Q: The target is the phosphocarrier protein HPr from Planctomycetota: MPDDLEQAQREVVITNRQGLHARPVMKFVDLAMQYPCEVSVINGQQRADGKSPMEMMLLVGVPGTRLTLHARGERAAAALEALAQLIDSKFGED

The starting nanobody, numbered sequentially along its chain, is: QVQLVESGGGLVQAGGSLRLSCAASGSISSYPVSGWYRQAPGKQRELVAAIFSSGKPFYADSVKGRFTLSRDNAKNTVYLQMNSLKPEDTAVYYCNVFGYEQYWGQGTQVTVSS

A model of the two together, with the target as the first chain:
Amino acid sequence: MPDDLEQAQREVVITNRQGLHARPVMKFVDLAMQYPCEVSVINGQQRADGKSPMEMMLLVGVPGTRLTLHARGERAAAALEALAQLIDSKFGED
Amino acid sequence: QVQLVESGGGLVQAGGSLRLSCAASGSISSYPVSGWYRQAPGKQRELVAAIFSSGKPFYADSVKGRFTLSRDNAKNTVYLQMNSLKPEDTAVYYCNVFGYEQYWGQGTQVTVSS
Repeated sequence: MPDDLEQAQREVVITNRQGLHARPVMKFVDLAMQYPCEVSVINGQQRADGKSPMEMMLLVGVPGTRLTLHARGERAAAALEALAQLIDSKFGED
Repeated sequence: QVQLVESGGGLVQAGGSLRLSCAASGSISSYPVSGWYRQAPGKQRELVAAIFSSGKPFYADSVKGRFTLSRDNAKNTVYLQMNSLKPEDTAVYYCNVFGYEQYWGQGTQVTVSS
């Protein structure tokens, strides 16, 4: 199984008061789309494609939710750093 | 602003059925996604079943074939028919609408005894 591409993983916590509603979802997806790597978001047994608005909407991260970000491919570490920073800055809310 | 009120929870023996209702104070069909999530003690809230504004449903793998989600737009109500209940379905069940704003109900307890 070739790992010819970069791989990264990062745990984050949703802390903005309204949680992962439509605006944060679209910000996340738009940012993820700027990177060539695959991006996945995991909430326990539920996994979403970080570039799919429909799958991300189904996660529904309430404040306090711990998520795992996975990225595989070119610039995976850079993608996760950017996405984690977006989350840590509360998606520009609150 | 939409208020959501869940009802229909309770105690039931394994193999039994319950029907949950979520009455909304406004139009549910104006939200891209609405549905049901659940939270068991010590676990994070997880998807059970959702319906998109198009009418297309989505079910978590753990409930497929046992739970049926339906929506009555005229009554602004979403239903969850839960059949063949298992002890692992024990949780507080929350109704949710998702869009520009996100709203949750207060939750209704479902307890399935073996």

A: All structures and outcomes here are computed predictions, and none has been tested by experiment.

Q: The first variant pairs F98L and Q102Y in CDR3. Binder Phe98 rests against the target's Leu20, His21, Ala22, Val25 and Met57, while binder Gln102 only grazes target Gln18, Leu20, His21 and Val60. Is the pair harmful or helpful?

A: Harmful, by prediction, so the starting design remains the baseline. Tyr102 hydrogen-bonds to the backbone of target Leu20 and Leu59, but Leu98 keeps only Met57, which binder Val33 stops touching. The lost packing may outweigh the new bonds, though the mutations cannot be judged separately.

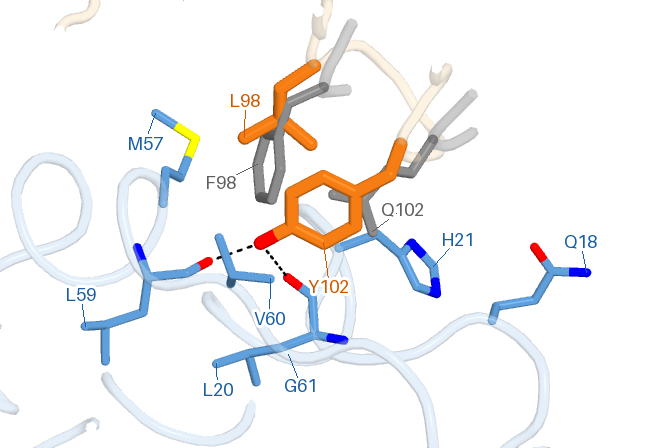
F98L and Q102Y near target Leu20, His21, Met57 and Leu59, with old side chains gray, new ones orange and target residues blue. Here and below, any dashes link polar atoms that lie close in one sampled model; the discussion ignores those that don't recur across predictions.

Q: In CDR2, binder Phe58 lies against the target's Leu58. What is the expected effect of F58S?

A: It is expected to diminish binding greatly. No reliable placement of the nanobody emerges, so its contacts are unknown. Serine is probably too small and polar to cover that leucine.

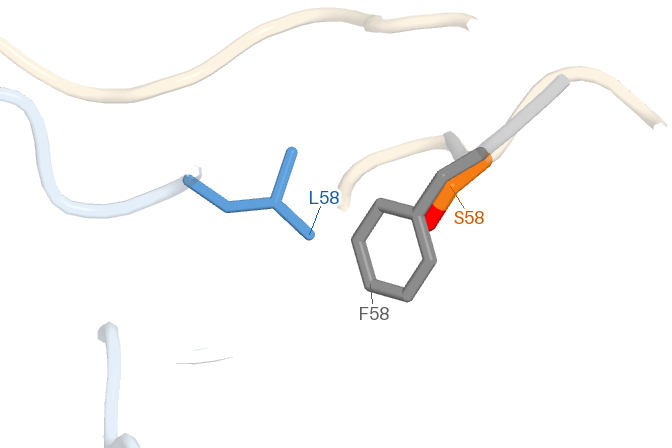
F58S beside target Leu58, with the variant laid onto the baseline's pose.

Q: Binder Pro32, in CDR1, just brushes target Met57, and binder Phe98 covers the patch around target His21 and Met57. Characterise the effect of P32G with F98L.

A: Very unfavourable: predicted binding suffers badly. Gly32 has no consistent contact and Leu98 reaches only His21 and Met57, although binder Gln102 gains a bond to target Gln18's backbone. Reduced packing and a floppier CDR1 could both contribute.

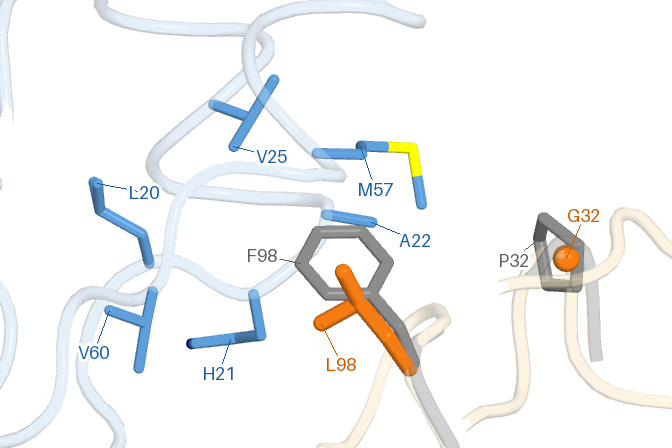
P32G and F98L with target Leu20, His21, Ala22, Val25 and Met57.

Q: Back at binder Phe58, which touches target Leu58, is F58I harmful or helpful?

A: Neither, apparently: predicted binding is about the same, and the baseline keeps phenylalanine. Ile58 still meets the leucine, suggesting that a nonpolar side chain serves here without an aromatic ring.

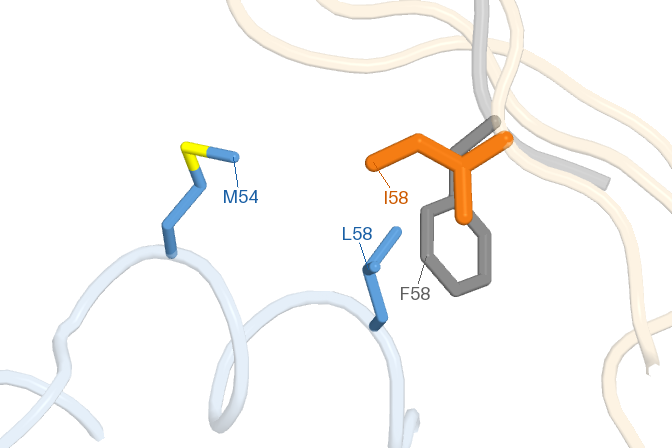
F58I beside target Met54 and Leu58.

Q: F98N replaces the binder ring that contacts target Leu20, His21, Ala22, Val25 and Met57 with a small amide. What effect is expected?

A: It is expected to enhance binding, and this variant becomes the baseline. Asn98 hydrogen-bonds to the backbone of both Leu20 and Met57 while touching His21 and Met57. Elsewhere, binder Arg45's backbone bonds to target Asn43, and binder Gln102 to target Gln18's backbone. The amide probably helps by bridging a target loop and helix through polar groups that phenylalanine cannot satisfy.

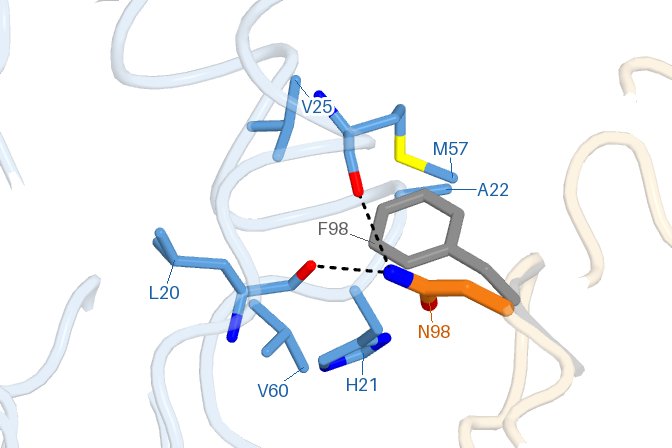
F98N among target Leu20, His21, Ala22, Val25 and Met57.

Q: Binder Tyr100, in CDR3, hydrogen-bonds through its backbone to target His21. Characterise the effect of Y100I.

A: Neutral: modelled binding is essentially unaltered, and the mutation is not kept. Ile100 makes the same bond, which presumably depends little on the side chain.

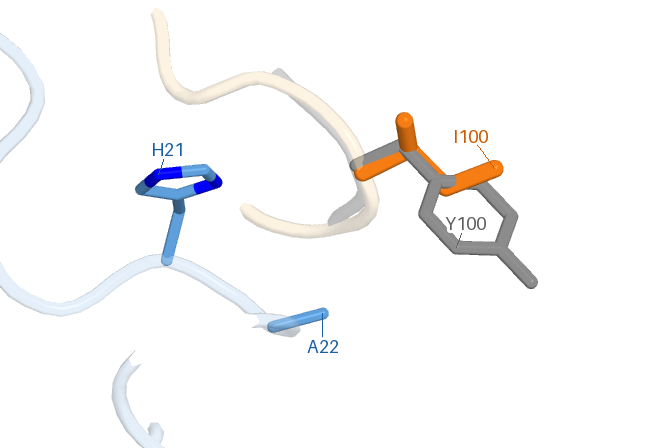
Y100I next to target His21 and Ala22.

Q: Binder Asn98 links the backbones of target Leu20 and Met57. Is N98L harmful or helpful?

A: Very harmful, the prediction suggests. Leu98 still touches His21 and Met57, but both hydrogen bonds go, and binder Tyr37 loses its packing against target Leu58. Leucine is close to asparagine in size, so the polar amide seems to be what matters.

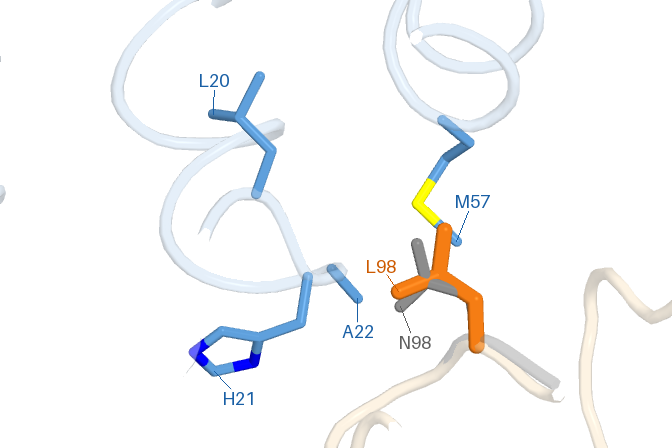
N98L with target Leu20, His21 and Met57.

Q: Binder Phe52, in CDR2, sits against Met54 and Leu58 on a target helix. What should F52M do to binding?

A: It is expected to have no real effect, so the baseline stands. Met52 keeps the Met54 contact and gives up Leu58, and that flexible, greasy contact appears sufficient.

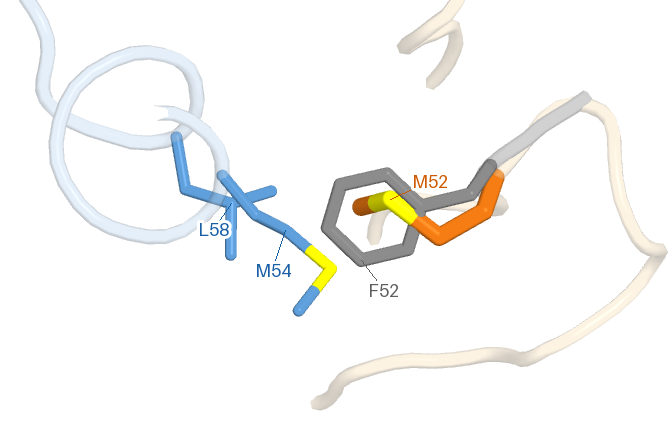
F52M beside target Met54 and Leu58.

Q: Characterise F52L together with Y100N. Binder Phe52 touches target Met54 and Leu58, and binder Tyr100's backbone bonds to target His21.

A: Neutral: predicted binding hardly moves, and neither mutation is carried forward. Leu52 touches only Met54, binder Val33 picks up target Leu58, and Asn100 preserves the backbone bond. Both positions seem tolerant.

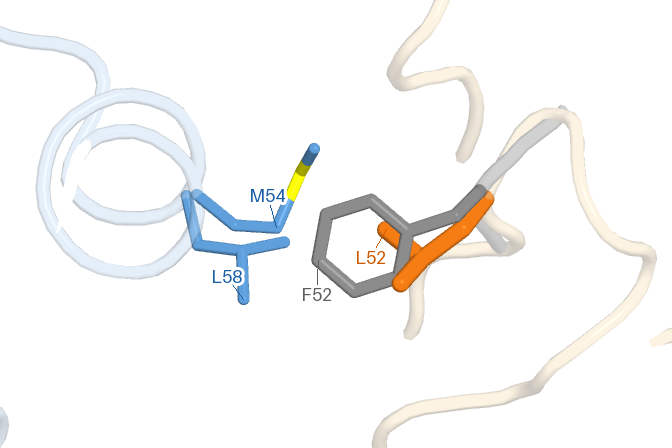
F52L beside target Met54 and Leu58.

Q: N98S shortens the binder side chain that bonds to target Leu20 and Met57 but keeps it polar. Harmful or helpful?

A: Harmful, as modelled. Ser98 makes neither bond and only skims target Met57 and Val60, although binder Gln102 gains a bond to Val60's backbone. Polarity alone seems insufficient, probably because serine lacks the reach to bridge the site.

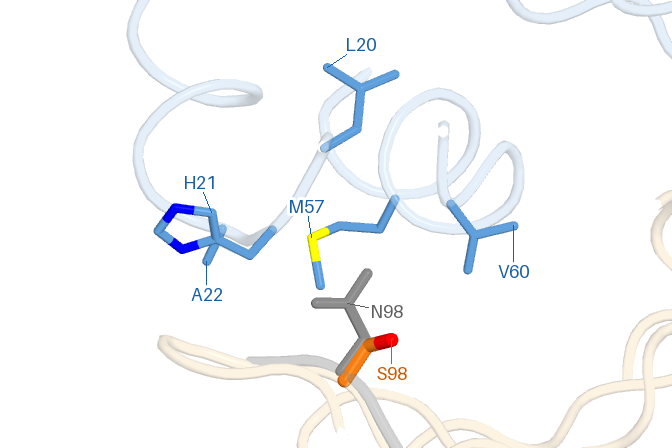
N98S with target Leu20, His21, Met57 and Val60.

Q: Binder Gly99, in CDR3, shares a backbone-to-backbone hydrogen bond with target Ala22. What is the expected effect of G99A?

A: It is expected to diminish binding sharply. Ala99 retains the bond, so the contacts do not explain the drop. The loop may need a backbone shape that glycine adopts easily, or may have no room for a methyl group.

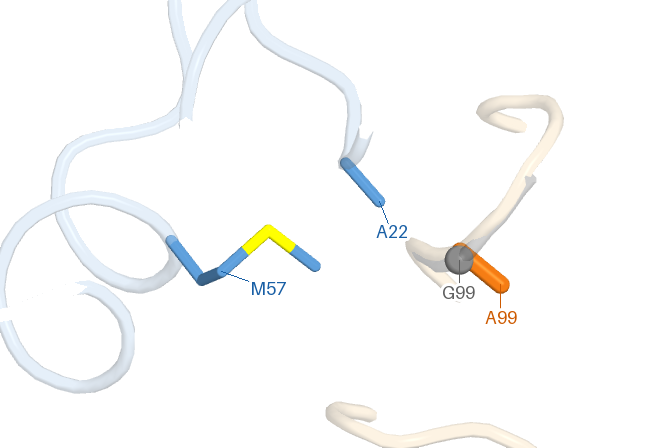
G99A near target Ala22 and Met57.

Q: Binder Phe52 lies on target Met54 and Leu58, and binder Tyr100 holds target His21 through a main-chain bond. Characterise the effect of F52Y with Y100H.

A: Favourable: predicted binding improves, and both mutations join Asn98 in the baseline. Tyr52 keeps the packing and adds a hydrogen bond to Met54's backbone, His100 retains the His21 bond, and binder Val33 gains contact with target Leu58. The new hydroxyl is a plausible contributor, but neither mutation appears alone, so neither can take the credit.

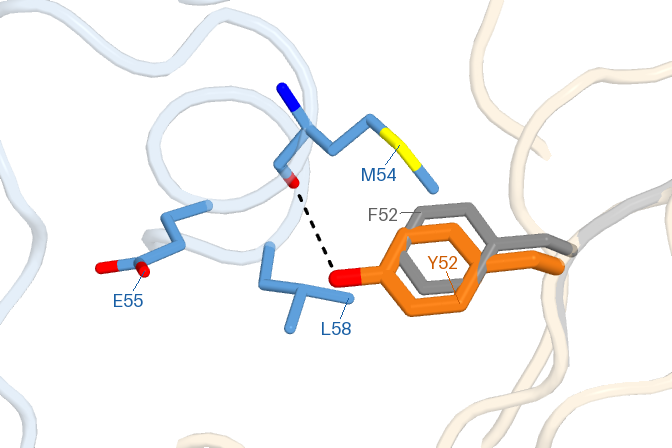
F52Y with target Met54, Glu55 and Leu58.

Q: In this baseline, binder Asn98 still bonds to the backbone of target Leu20 and Met57. Is N98K harmful or helpful?

A: Predicted to be very harmful. Lys98 touches Met57 but forms neither bond. Binder Gln44 loses its bond to target Asn43 and its contact with Thr65, and binder Val33 shifts from target Leu58 to Met57. A long, charged side chain probably fits poorly and nudges the nanobody out of position.

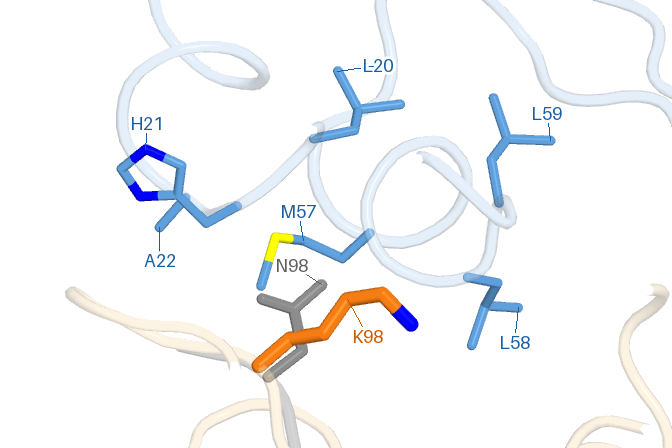
N98K among target Leu20, His21, Met57 and Leu58.

Q: What is expected of G99S, at the binder glycine whose backbone pairs with that of target Ala22?

A: Binding is expected to fall steeply. Ser99 keeps the bond, so again the contacts offer no explanation. A small polar side chain fails much as alanine does, which points to space or backbone shape.

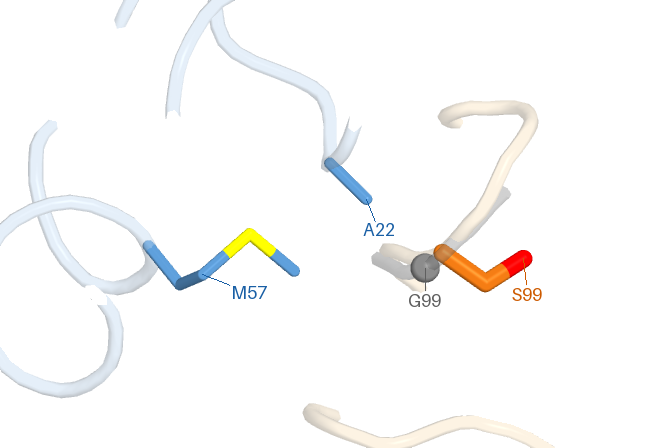
G99S near target Ala22 and Met57.

Q: Characterise G99V, which gives that same partner of target Ala22 a branched, nonpolar side chain.

A: Strongly unfavourable: computed binding suffers heavily. The Ala22 bond survives, binder Gln102 gains contact with target His21, and binder Val33 loses target Leu58. These shifts could reflect a loop adjusting to unwanted bulk.

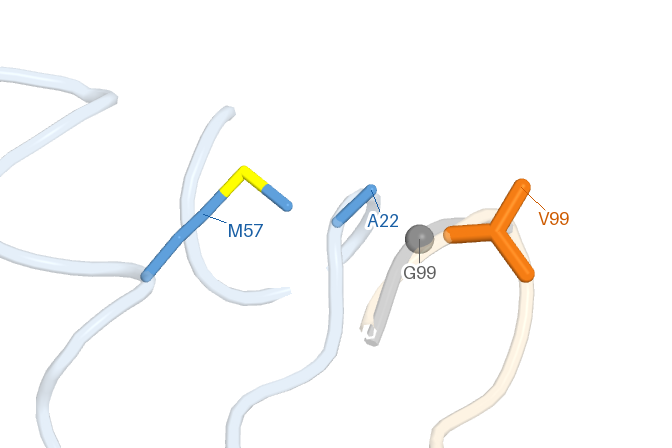
G99V near target Ala22 and Met57.

Q: Binder Tyr52 bonds to target Met54's backbone and touches Met54 and Leu58, while binder Gly99 pairs with target Ala22. Is Y52F with G99P harmful or helpful?

A: Severely harmful, by prediction, and the complex is too uncertain for contacts to be read. Proline restricts the backbone and lacks an amide hydrogen. It is the likelier cause, since earlier baselines carry Phe52, though this variant does not isolate it.

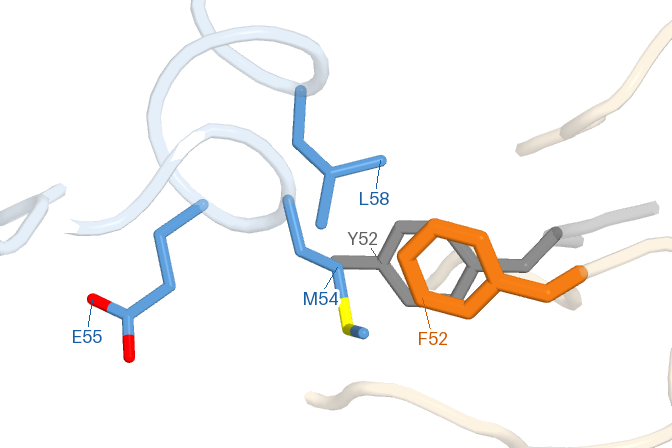
Y52F with target Met54, Glu55 and Leu58.

Q: Binder Ala50, in CDR2, makes only glancing contact with target Leu58. What effect is expected from A50L?

A: It is expected to diminish binding greatly. Leu50 now presses against that leucine, but binder Tyr52 loses contact with it. The larger side chain probably crowds a spot its neighbours already fill.

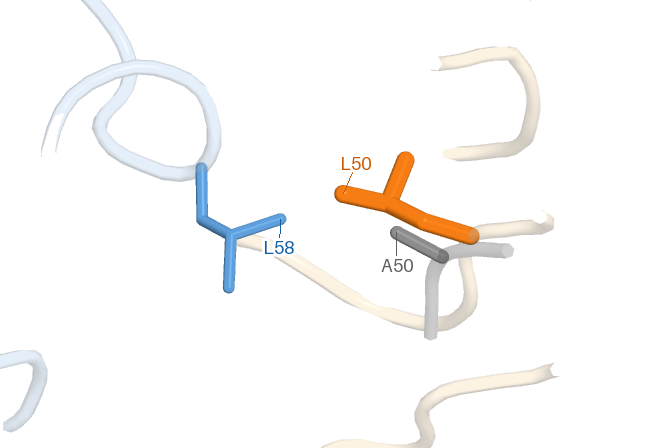
A50L beside target Leu58.

Q: Asparagine can often adopt glycine-like backbone shapes. Characterise G99N, at the binder's main-chain link to target Ala22.

A: Highly unfavourable: predicted binding is far weaker. Asn99 keeps the bond, leaving the loss unexplained by contacts. That even asparagine fares so poorly suggests there is little room for any side chain.

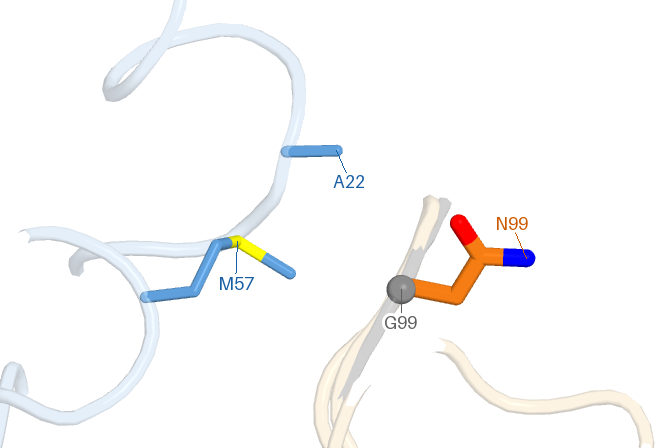
G99N near target Ala22 and Met57.

Q: Binder Tyr52 bonds to and lies against target Met54, and both it and binder Phe58 touch target Leu58. Is Y52L with F58K harmful or helpful?

A: Neither, in the prediction, and the baseline is unchanged. Leu52 keeps the packing without the hydrogen bond, and Lys58 meets target Leu58, presumably through its hydrocarbon stem. Binder Pro32 gains target Met54, while binder Leu47 loses target Leu58. The tyrosine's bond therefore seems dispensable, at least in this combination.

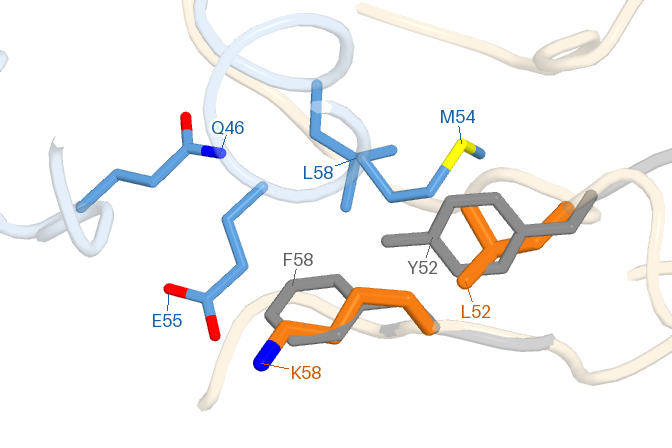
Y52L and F58K with target Gln46, Met54, Glu55 and Leu58.

Q: Which design is best overall?

A: The one carrying F52Y, F98N and Y100H, which is predicted to bind far better than the start and has a confidently modelled interface: QVQLVESGGGLVQAGGSLRLSCAASGSISSYPVSGWYRQAPGKQRELVAAIYSSGKPFYADSVKGRFTLSRDNAKNTVYLQMNSLKPEDTAVYYCNVNGHEQYWGQGTQVTVSS

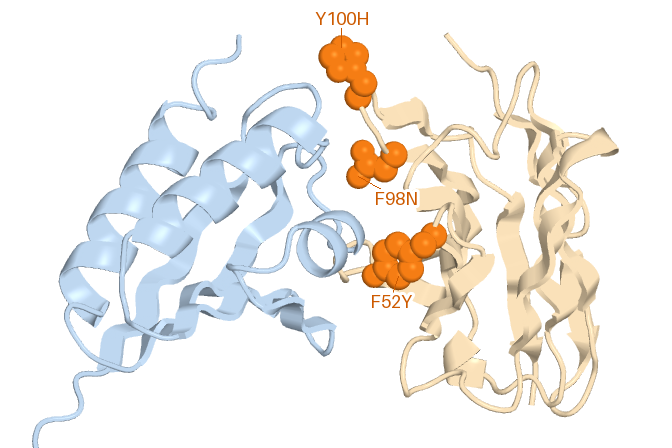
The whole final complex, with the target pale blue, the binder pale orange and the side chains changed by F52Y, F98N and Y100H as orange spheres.

Q: What does this target want from a binder?

A: The predictions favour a CDR3 that hydrogen-bonds to the target's backbone: binder Asn98 to Leu20 and Met57, Gly99 to Ala22, and Gln102 to Gln18. Binder position 100 reaches target His21 through its own backbone and accepts varied side chains, with histidine in the best design.

Around target Met54 and Leu58, they favour sizeable side chains with nonpolar surface at binder positions 52 and 58, aromatic or not, and a small residue at 50. The binder's framework also contributes, though no variant tests it: Tyr37 and Leu47 meet target Leu58, Gln44 and Arg45 bond to target Asn43, and Trp104 covers target Val62.

In the binder, the predictions argue against replacing Gly99, exchanging Asn98 for leucine, serine or lysine, shrinking position 58 to serine, or enlarging Ala50 to leucine.